# Fitting a minibinder to a streptococcal CorA-like domain

An exposed strand offers backbone hydrogen bonds, while the surface beside it mixes hydrocarbon side chains with charges that are costly to strip of water. That was the chemical problem posed by this site on a CorA-like domain protein from Streptococcus, and a 66-residue minibinder met it with a strand and a helix.

The target sequence: MYYQLLKKLTTSSFDQVLTDASPFVAVLQPSEWLEKKEAFNIPIDMEFRIDSASSTKAEVNSDALTGTFKIPNRKDLLGPAIDFSFVLTDRGIIFIDQHDHASDLMASIEKSKKWKTPSLERFLYDFLETIIKDDLSLL

The starting binder: GITFDVTFDPDKSPEENIKDVEKEKQRVLNQIEEEKKKGPGSISETVINGLLLAILVVLLKLKSLQ

Co-folded model of the target and the binder:
């Protein structure tokens, strides 16, 4: 699923996010990421792997932040964690979302958030706020 | 590059897990300062702000579990 950051999170396409200057959000399955990653022209170490990590980690290399986000489930601290991987650049953010956790967050943001002055930073703030509010009942 | 790496330990108290994250945060802040010494524009501000926000989310989420 692809989005552009306009006055709200707006459904878009692969070709449009590559050609439009607006900041983008992509939510991909791991197989989609492997197929499409080079089209994004991201200057990262191609050894970056989407492994099931036991930890939350992030790394800044050149102009990209890569990492895996793994947090405890608020409703079930002993149950499966909320997890996804991500790649952030000045152009946008790509979520690698094997378990549809980021996908559910995007649906919530698309419904409820509007931006007078859209930016990647305002998206990131709202995305993080949504995680903190623990409205991720779809875990 | 600059790295942030924490593992939630269910055998630790929330306070102990928060302390581990705070220690890693300080290490990341020190690495950011070292990168800034290499000159203006050595690191993207968007990427650094994303890293700091990710750390903040981890801390706030852990505190909400208390």
């Amino acid at each position: 699923m692809y989005y552009q950051l306009l006055k709200k999170l707006t459904t878009s396409s692969f070709d449009q996010v590559l050609t439009d200057a607006s900041p983008f959000v992509a939510v991909l399955q791991p197989s989609e990421w492997l197929e499409k990653k080079e089209a994004f022209n991201i200057p990262i170490d191609m050894e970056f792997r989407i492994d099931s990590a036991s930890s939350t980690k992030a790394e800044v290399n050149s102009d990209a932040l890569t990492g895996t986000f793994k947090i405890p489930n608020r409703k079930d601290l002993l149950g499966p964690a909320i997890d996804f991987s991500f790649v952030l650049t000045d152009r946008g953010i790509i979520f690698i979302d094997q378990h549809d956790h980021a996908s559910d967050l995007m649906a919530s943001i698309e419904k409820s958030k509007k931006w007078k002055t859209p930016s990647l930073e305002r998206f990131l703030y709202d995305f993080l706020e949504t995680i903190i509010k623990d409205d991720l009942s779809l875990l | 590059g600059i790295t942030f790496d924490v593992t939630f330990d269910p055998d630790k108290s929330p306070e102990e897990n928060i302390k581990d994250v705070e220690k890693e945060k300080q290490r990341v802040l020190n690495q950011i300062e070292e990168e800034k010494k290499k000159g203006p524009g050595s690191i993207s501000e968007t990427v650094i702000n994303g890293l700091l926000l990710a750390i903040l989310v981890v801390l706030l989420k852990l505190k909400s579990l208390q």

No affinity experiment stands behind what follows; the structures and outcomes are all computed predictions. Each mutant was made from the working design, the best binder up to that point, and compared with it. Residues belong to the binder unless I assign them to the target.

## Gly50Ala

Gly50, in the binder's second helix, only grazed target Leu65 and Leu88. When Gly50Ala was modeled, the complex was destabilized. The mutant had no reliable placement on the target, so I can only infer that even a methyl group crowded the helix's close approach. Glycine stayed.

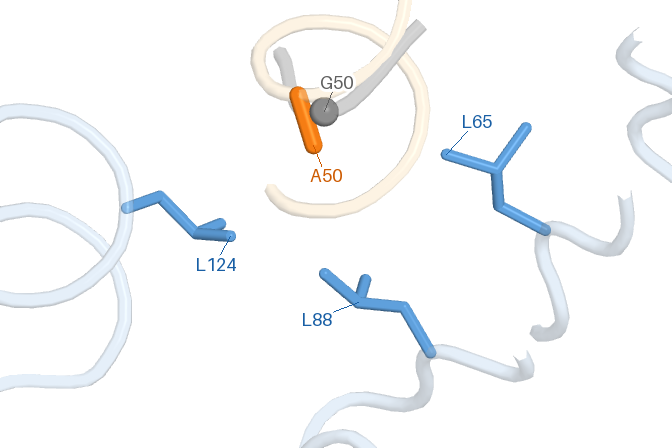
Gly50Ala, with the old residue in gray, the new side chain in orange, and target Leu65, Leu88 and Leu124 in blue. Here and below, any dashes link polar atoms that lie close in one sampled model; only those that persist from model to model count as bonds in the text.

## Val47Phe

Val47, a turn earlier in that helix, rested against target Val60, Ala64 and Leu65. Following Val47Phe, the binder was predicted to bind more strongly. The ring kept those partners and also reached target Asp63, Leu88 and Thr89. Fuller packing probably outweighed the loss of hydrogen bonds from Asp5 to target Ser55 and from Ser44 to target Asp90. Phe47 entered the working design.

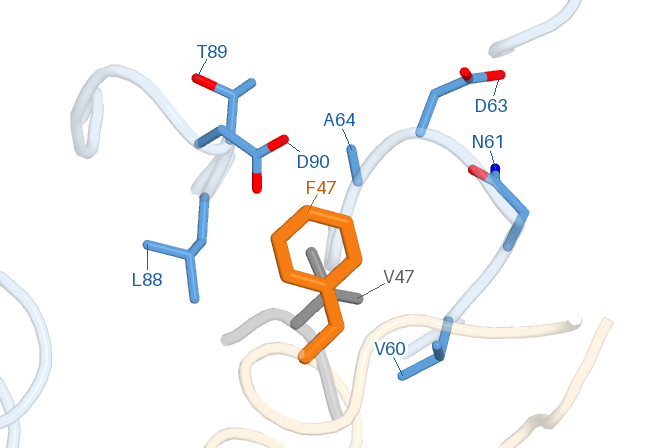
Val47Phe among target Val60, Asp63, Ala64, Leu88 and Thr89.

## Ile2Phe

Ile2, in the first strand, shared a backbone hydrogen bond with target Val60. My guess from the prediction was that Ile2Phe greatly weakened binding. No trustworthy bound arrangement emerged. Isoleucine's branched side chain favors strands, and a ring may have disturbed the pairing. The swap was dropped.

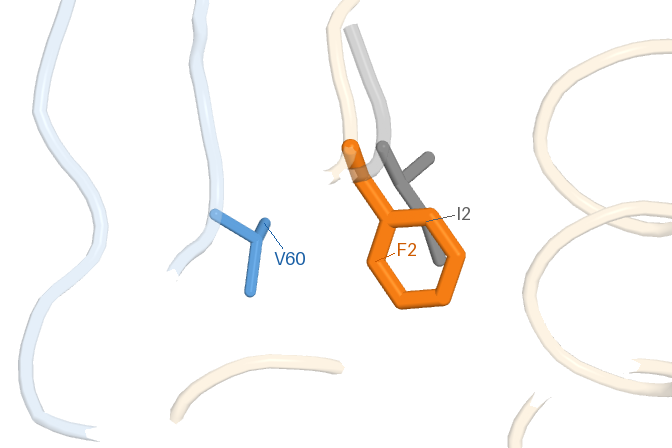
Ile2Phe beside target Val60.

## Leu51Phe

Leu51 pressed from the helix onto target Val60 and Leu65. For the binder carrying Leu51Phe, the computed association was strongly disfavored relative to the working design. Its position on the target was uncertain, but a rigid ring plausibly could not fit where leucine had. Leucine remained.

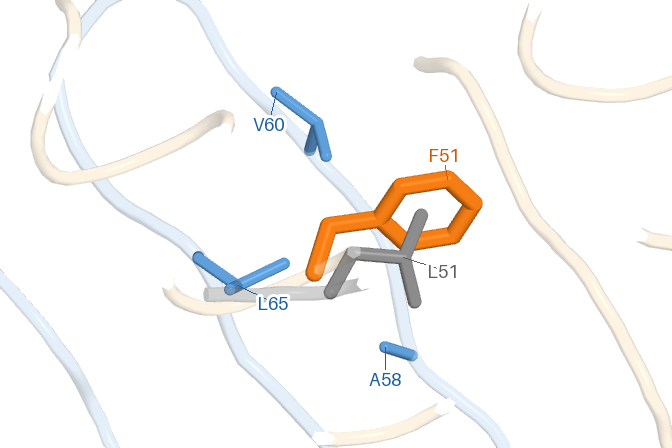
Leu51Phe near target Ala58, Val60 and Leu65.

## Phe4Tyr

Phe4, in the strand, paired its backbone with target Ala58 and touched target Thr56. At a quick look, Phe4Tyr seemed to hurt predicted binding badly. There were no dependable contacts to inspect; perhaps the added hydroxyl was buried without a partner. Phenylalanine was kept.

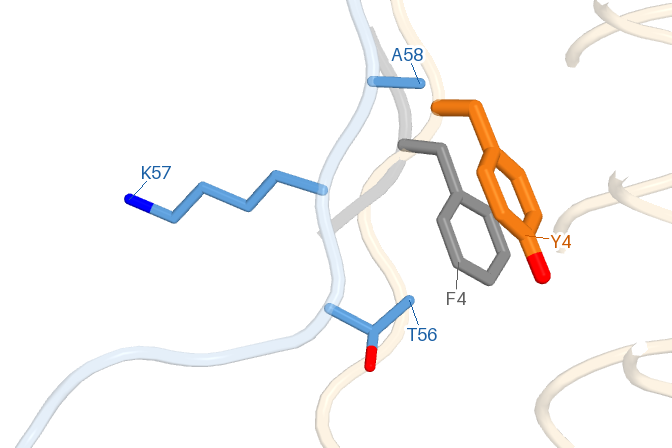
Phe4Tyr alongside target Thr56, Lys57 and Ala58.

## Leu51Arg

This swap put a charge in place of Leu51, the helix's contact with target Val60 and Leu65. For Leu51Arg, predicted binding deteriorated sharply relative to the working design. No convincing complex formed, and burying a charge against hydrocarbon was a likely cost. Leucine again stayed.

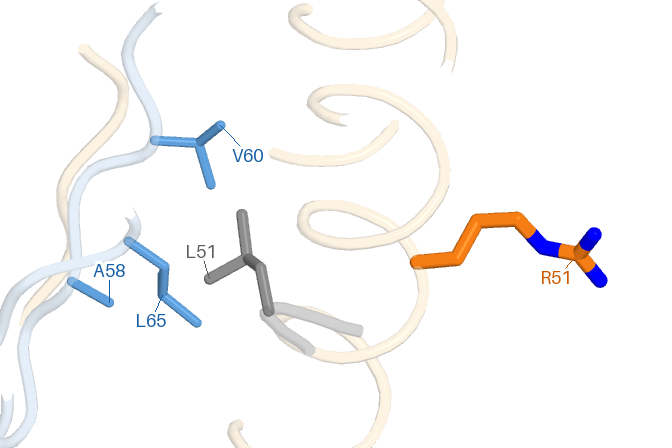
Leu51Arg laid onto the earlier design's pose, with target Ala58, Val60 and Leu65.

## Ile2Trp

Here tryptophan replaced Ile2, the strand's backbone partner for target Val60. When Ile2Trp was modeled, the complex was severely destabilized. As with phenylalanine, the binding geometry was unresolved, suggesting that this end of the strand tolerated bulky rings poorly. Isoleucine was retained.

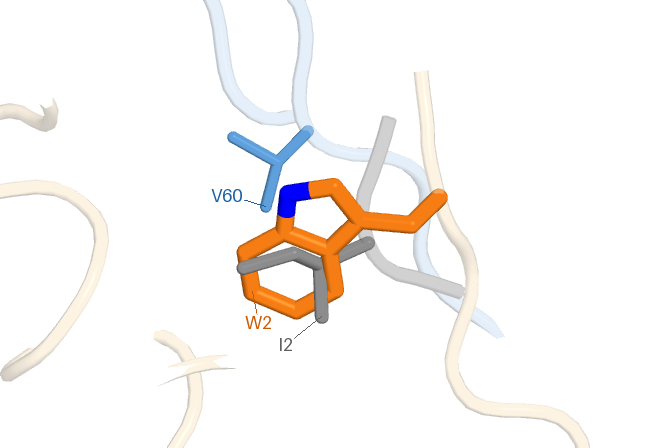
Ile2Trp beside target Val60.

## Phe47Lys

From the helix, Phe47 covered target Val60, Asp63, Ala64, Leu65, Leu88 and Thr89. Following Phe47Lys, the binder was expected to bind more weakly. Lysine hydrogen-bonded to the backbone of target Ser62 but let go of target Leu88 and Thr89. Like valine, it apparently covered too little of the patch, and Phe47 stayed.

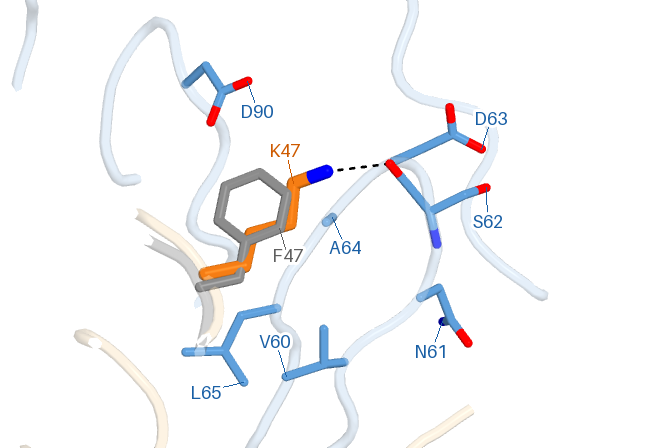
Phe47Lys with target Val60, Ser62, Asp63, Ala64 and Leu65.

## Leu56Asp

Leu56 sat in the helix without any lasting contact with the target. Going by the model, my guess was that Leu56Asp strengthened binding. Aspartate found no steady partner either, although neighboring Val57 now touched target Ile131. The contacts did not really explain the gain; a charge may simply have suited a position facing water. Asp56 was carried forward.

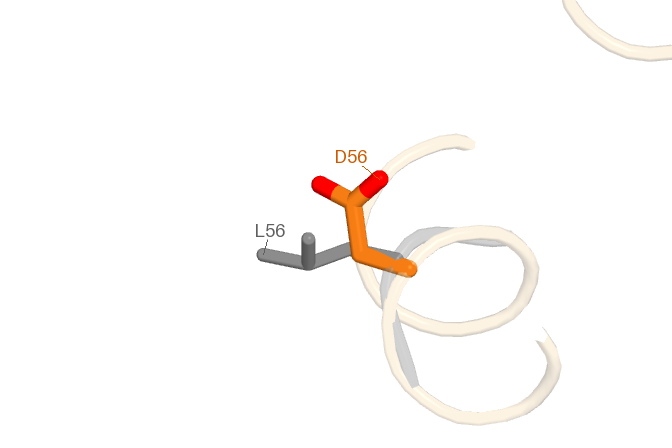
Leu56Asp, with no target residue close enough to be drawn.

## Phe47Leu/Lys61Phe

Phe47 spanned the patch around target Val60 and Leu88, while Lys61, farther along the helix, lay against target Ile71 and Ile131. With Phe47Leu/Lys61Phe, the predicted association was about on par with the working design. Leu47 kept the ring's partners, Phe61 met target Ile71 and Pro72, and Ser44 and Ser64 gained hydrogen bonds to target Asp90 and Arg74, respectively. The swaps could have been neutral or have offset each other. The pair was not adopted.

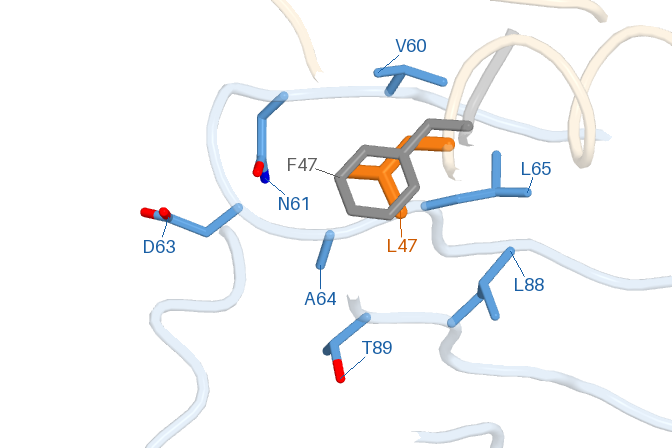
Phe47Leu among target Val60, Ala64, Leu65, Leu88 and Thr89.

## Asp5Glu/Leu53Asn

Asp5 in the strand touched target Lys57, and Leu53 in the helix touched target Leu128. On a quick pass, Asp5Glu/Leu53Asn seemed to help modeled binding. Glu5 kept its neighbor and added a hydrogen bond to target Ser55, whereas Asn53 only brushed target Tyr125 and Leu128. Longer reach at one site or polarity at the other might have contributed, but this mutant could not separate them. Both joined the working design.

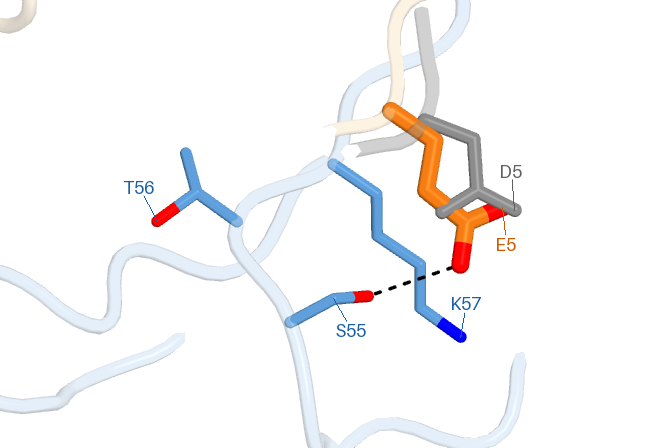
Asp5Glu alongside target Ser55, Thr56 and Lys57.

## Lys61Phe

Lys61, late in the helix, now leaned only on target Ile71. With Lys61Phe alone, predicted binding improved. The ring lay against target Ile71, Pro72, Arg74 and Ile132, probably offering them a broader nonpolar surface. Meanwhile Asn53 settled against target Tyr125 and hydrogen-bonded to the backbone of target Glu121. Phe61 was kept. In hindsight, Leu47 may have canceled this benefit earlier, though the background differed.

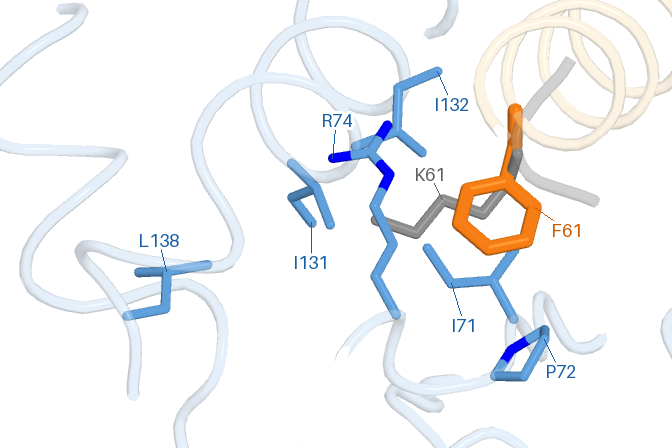
Lys61Phe among target Ile71, Pro72, Arg74 and Ile132.

## Asn53Tyr

Asn53, midway along the helix, held the backbone of target Glu121 and touched target Tyr125. When Asn53Tyr was modeled, the stability of the complex was essentially unaffected. Tyrosine lay against both residues without the hydrogen bond, so packing may have compensated for it. Asparagine stayed.

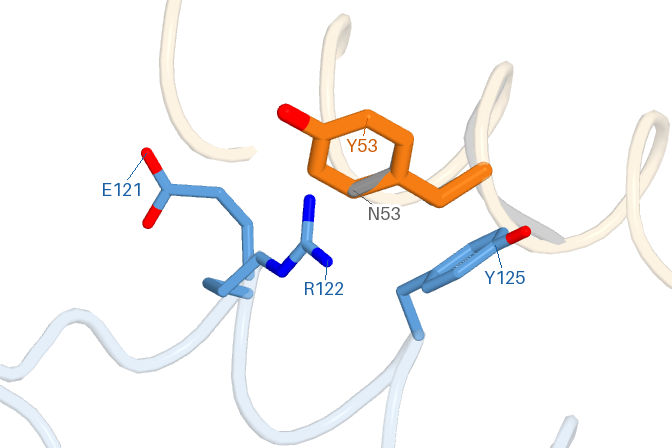
Asn53Tyr near target Glu121, Arg122 and Tyr125.

## Val6Ala/Gly50Arg

Val6 paired its strand backbone with target Thr56, and Gly50 in the helix skimmed target Leu65, Glu121 and Leu124. Following Val6Ala/Gly50Arg, the binder was predicted to bind more weakly. Ala6 preserved the pairing, while Arg50 touched target Leu88 and Leu124 and formed salt bridges with target Asp90 and Glu121. However, Ile43, Asn49 and Asn53 lost contacts. Arginine may have displaced the helix, or alanine may have loosened the strand. Neither was kept.

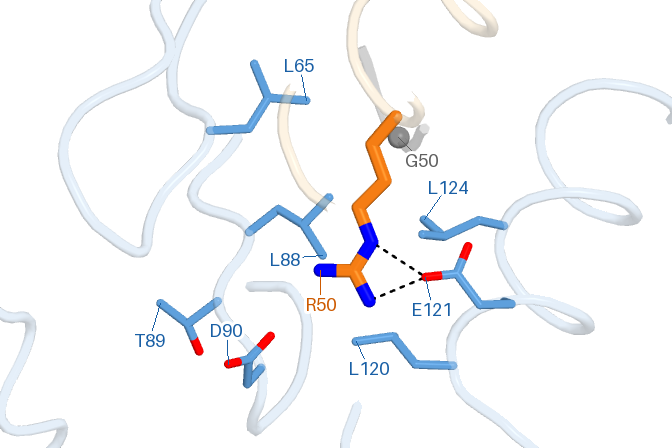
Gly50Arg with target Leu88, Asp90, Glu121 and Leu124.

## Phe4Glu/Asn53Trp

Phe4 joined the strand's backbone to target Ala58, and Asn53 linked the helix to target Glu121 and Tyr125. My reading of the prediction was that Phe4Glu/Asn53Trp weakened binding greatly. Glu4 maintained the pairing, and Trp53 reached target Phe86, Ile93, Leu124, Phe127 and Leu128, but Phe47 lost target Leu65 and Leu88. The large ring may have shifted the helix, or the charge may have suited position 4 poorly. Both swaps were discarded.

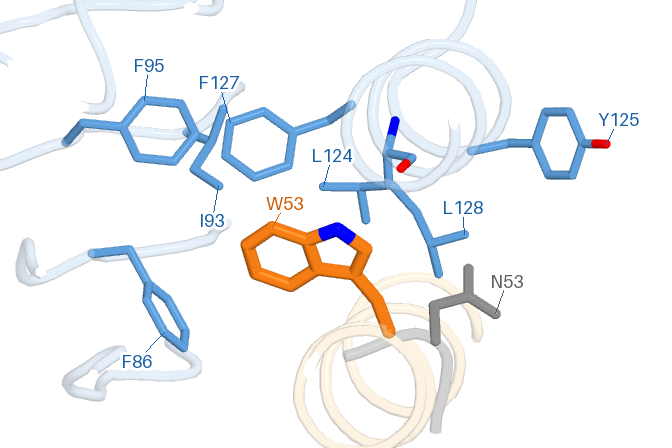
Asn53Trp among target Phe86, Ile93, Leu124, Phe127 and Leu128.

## Asn53Leu

This swap returned Asn53, the helix's partner for target Glu121 and Tyr125, to its starting identity. For the binder carrying Asn53Leu, the computed association was disfavored. Leucine regained target Leu128 but lost both of asparagine's partners. Tyrosine had kept them at no predicted cost, so engaging that pair probably mattered more than the hydrogen bond itself. Asn53 remained.

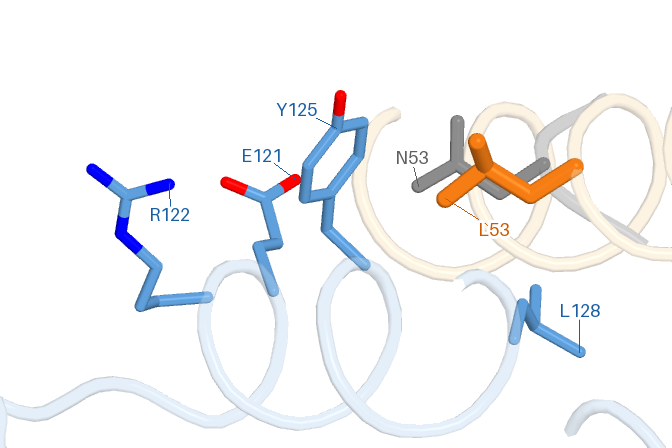
Asn53Leu near target Glu121, Tyr125 and Leu128.

## Thr46His

Thr46, near the start of the helix, rested on target Glu121. At first glance, Thr46His seemed to hurt predicted binding. Yet histidine touched target Leu88 and hydrogen-bonded to target Glu121 and the backbone of target Thr89. These contacts left the result unexplained, although removing water from polar groups can cost more than new bonds repay. Threonine stayed.

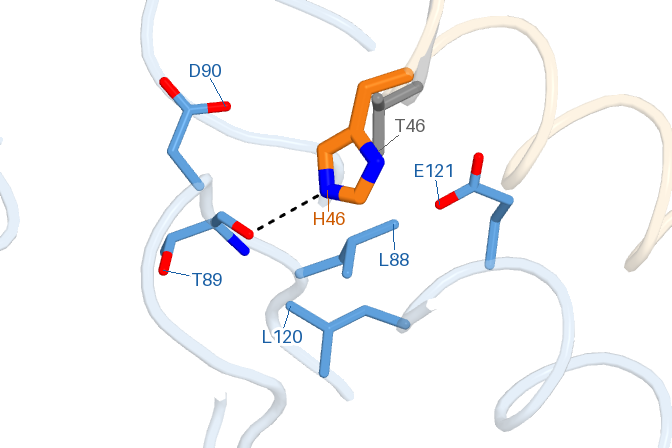
Thr46His with target Leu88, Thr89, Asp90 and Glu121.

## Thr7Leu/Gly50Val

Thr7, in the loop after the strand, lightly touched target Ser54 and Ser55; Gly50 just reached target Leu65, Glu121 and Leu124. For Thr7Leu/Gly50Val, predicted binding deteriorated severely. Leu7 settled onto both serines and Val50 onto target Leu65, Leu88 and Leu124, while Pro10, Phe47 and Asn49 lost contacts. Crowding at position 50 would fit the alanine and arginine mutants too, although Leu7 could have contributed. Neither swap was retained.

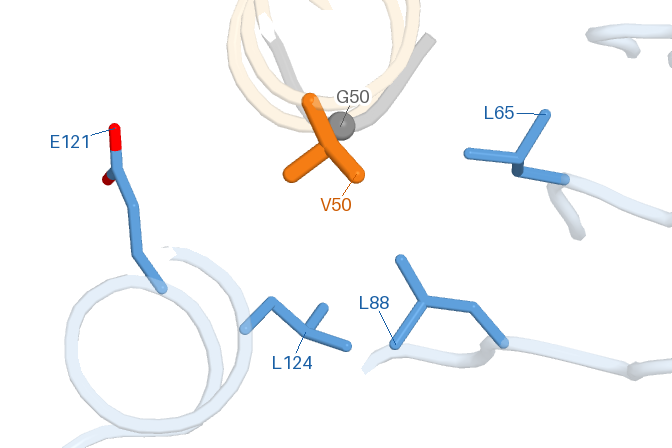
Gly50Val among target Leu65, Leu88, Glu121 and Leu124.

## Asp5Glu/Val47Phe/Leu53Asn/Leu56Asp/Lys61Phe

The best design in the series carried these swaps and ranked far above the start, with a confidently predicted interface.

Its sequence: GITFEVTFDPDKSPEENIKDVEKEKQRVLNQIEEEKKKGPGSISETFINGLLNAIDVVLLFLKSLQ

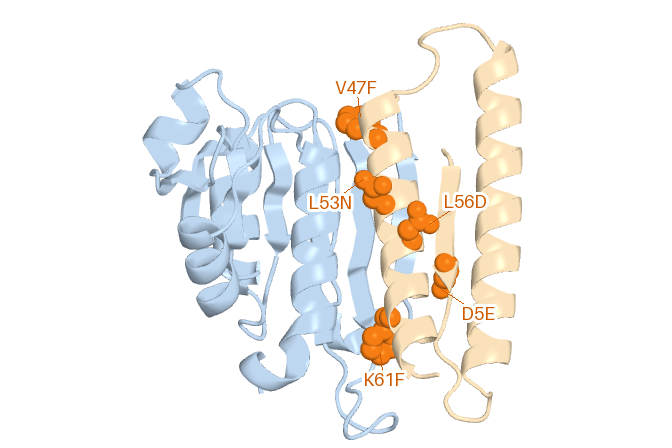
The final complex, with the target in pale blue, the binder in pale orange, and side chains that differ from the start as orange spheres.

So what did this target want? The predictions favored a strand whose Ile2, Phe4 and Val6 paired with the backbone of target Val60, Ala58 and Thr56, with Glu5 reaching target Ser55. Along the helix, they favored phenylalanine at 47, spanning target Val60 and Leu88, and at 61, beside target Ile71 and Pro72. Between those rings, Leu51, Val57, Val58 and Leu60 supplied aliphatic packing. Glycine was preferred at 50, asparagine or tyrosine at 53 against target Glu121 and Tyr125, and aspartate over leucine at 56, off the interface.

The predictions argued against rings at 2, tyrosine at 4, histidine at 46, lysine at 47, a ring or positive charge at 51, and probably any side chain at 50. They also disfavored several mutants that gained local contacts while disturbing the fit elsewhere, so a swap was best judged across the whole interface.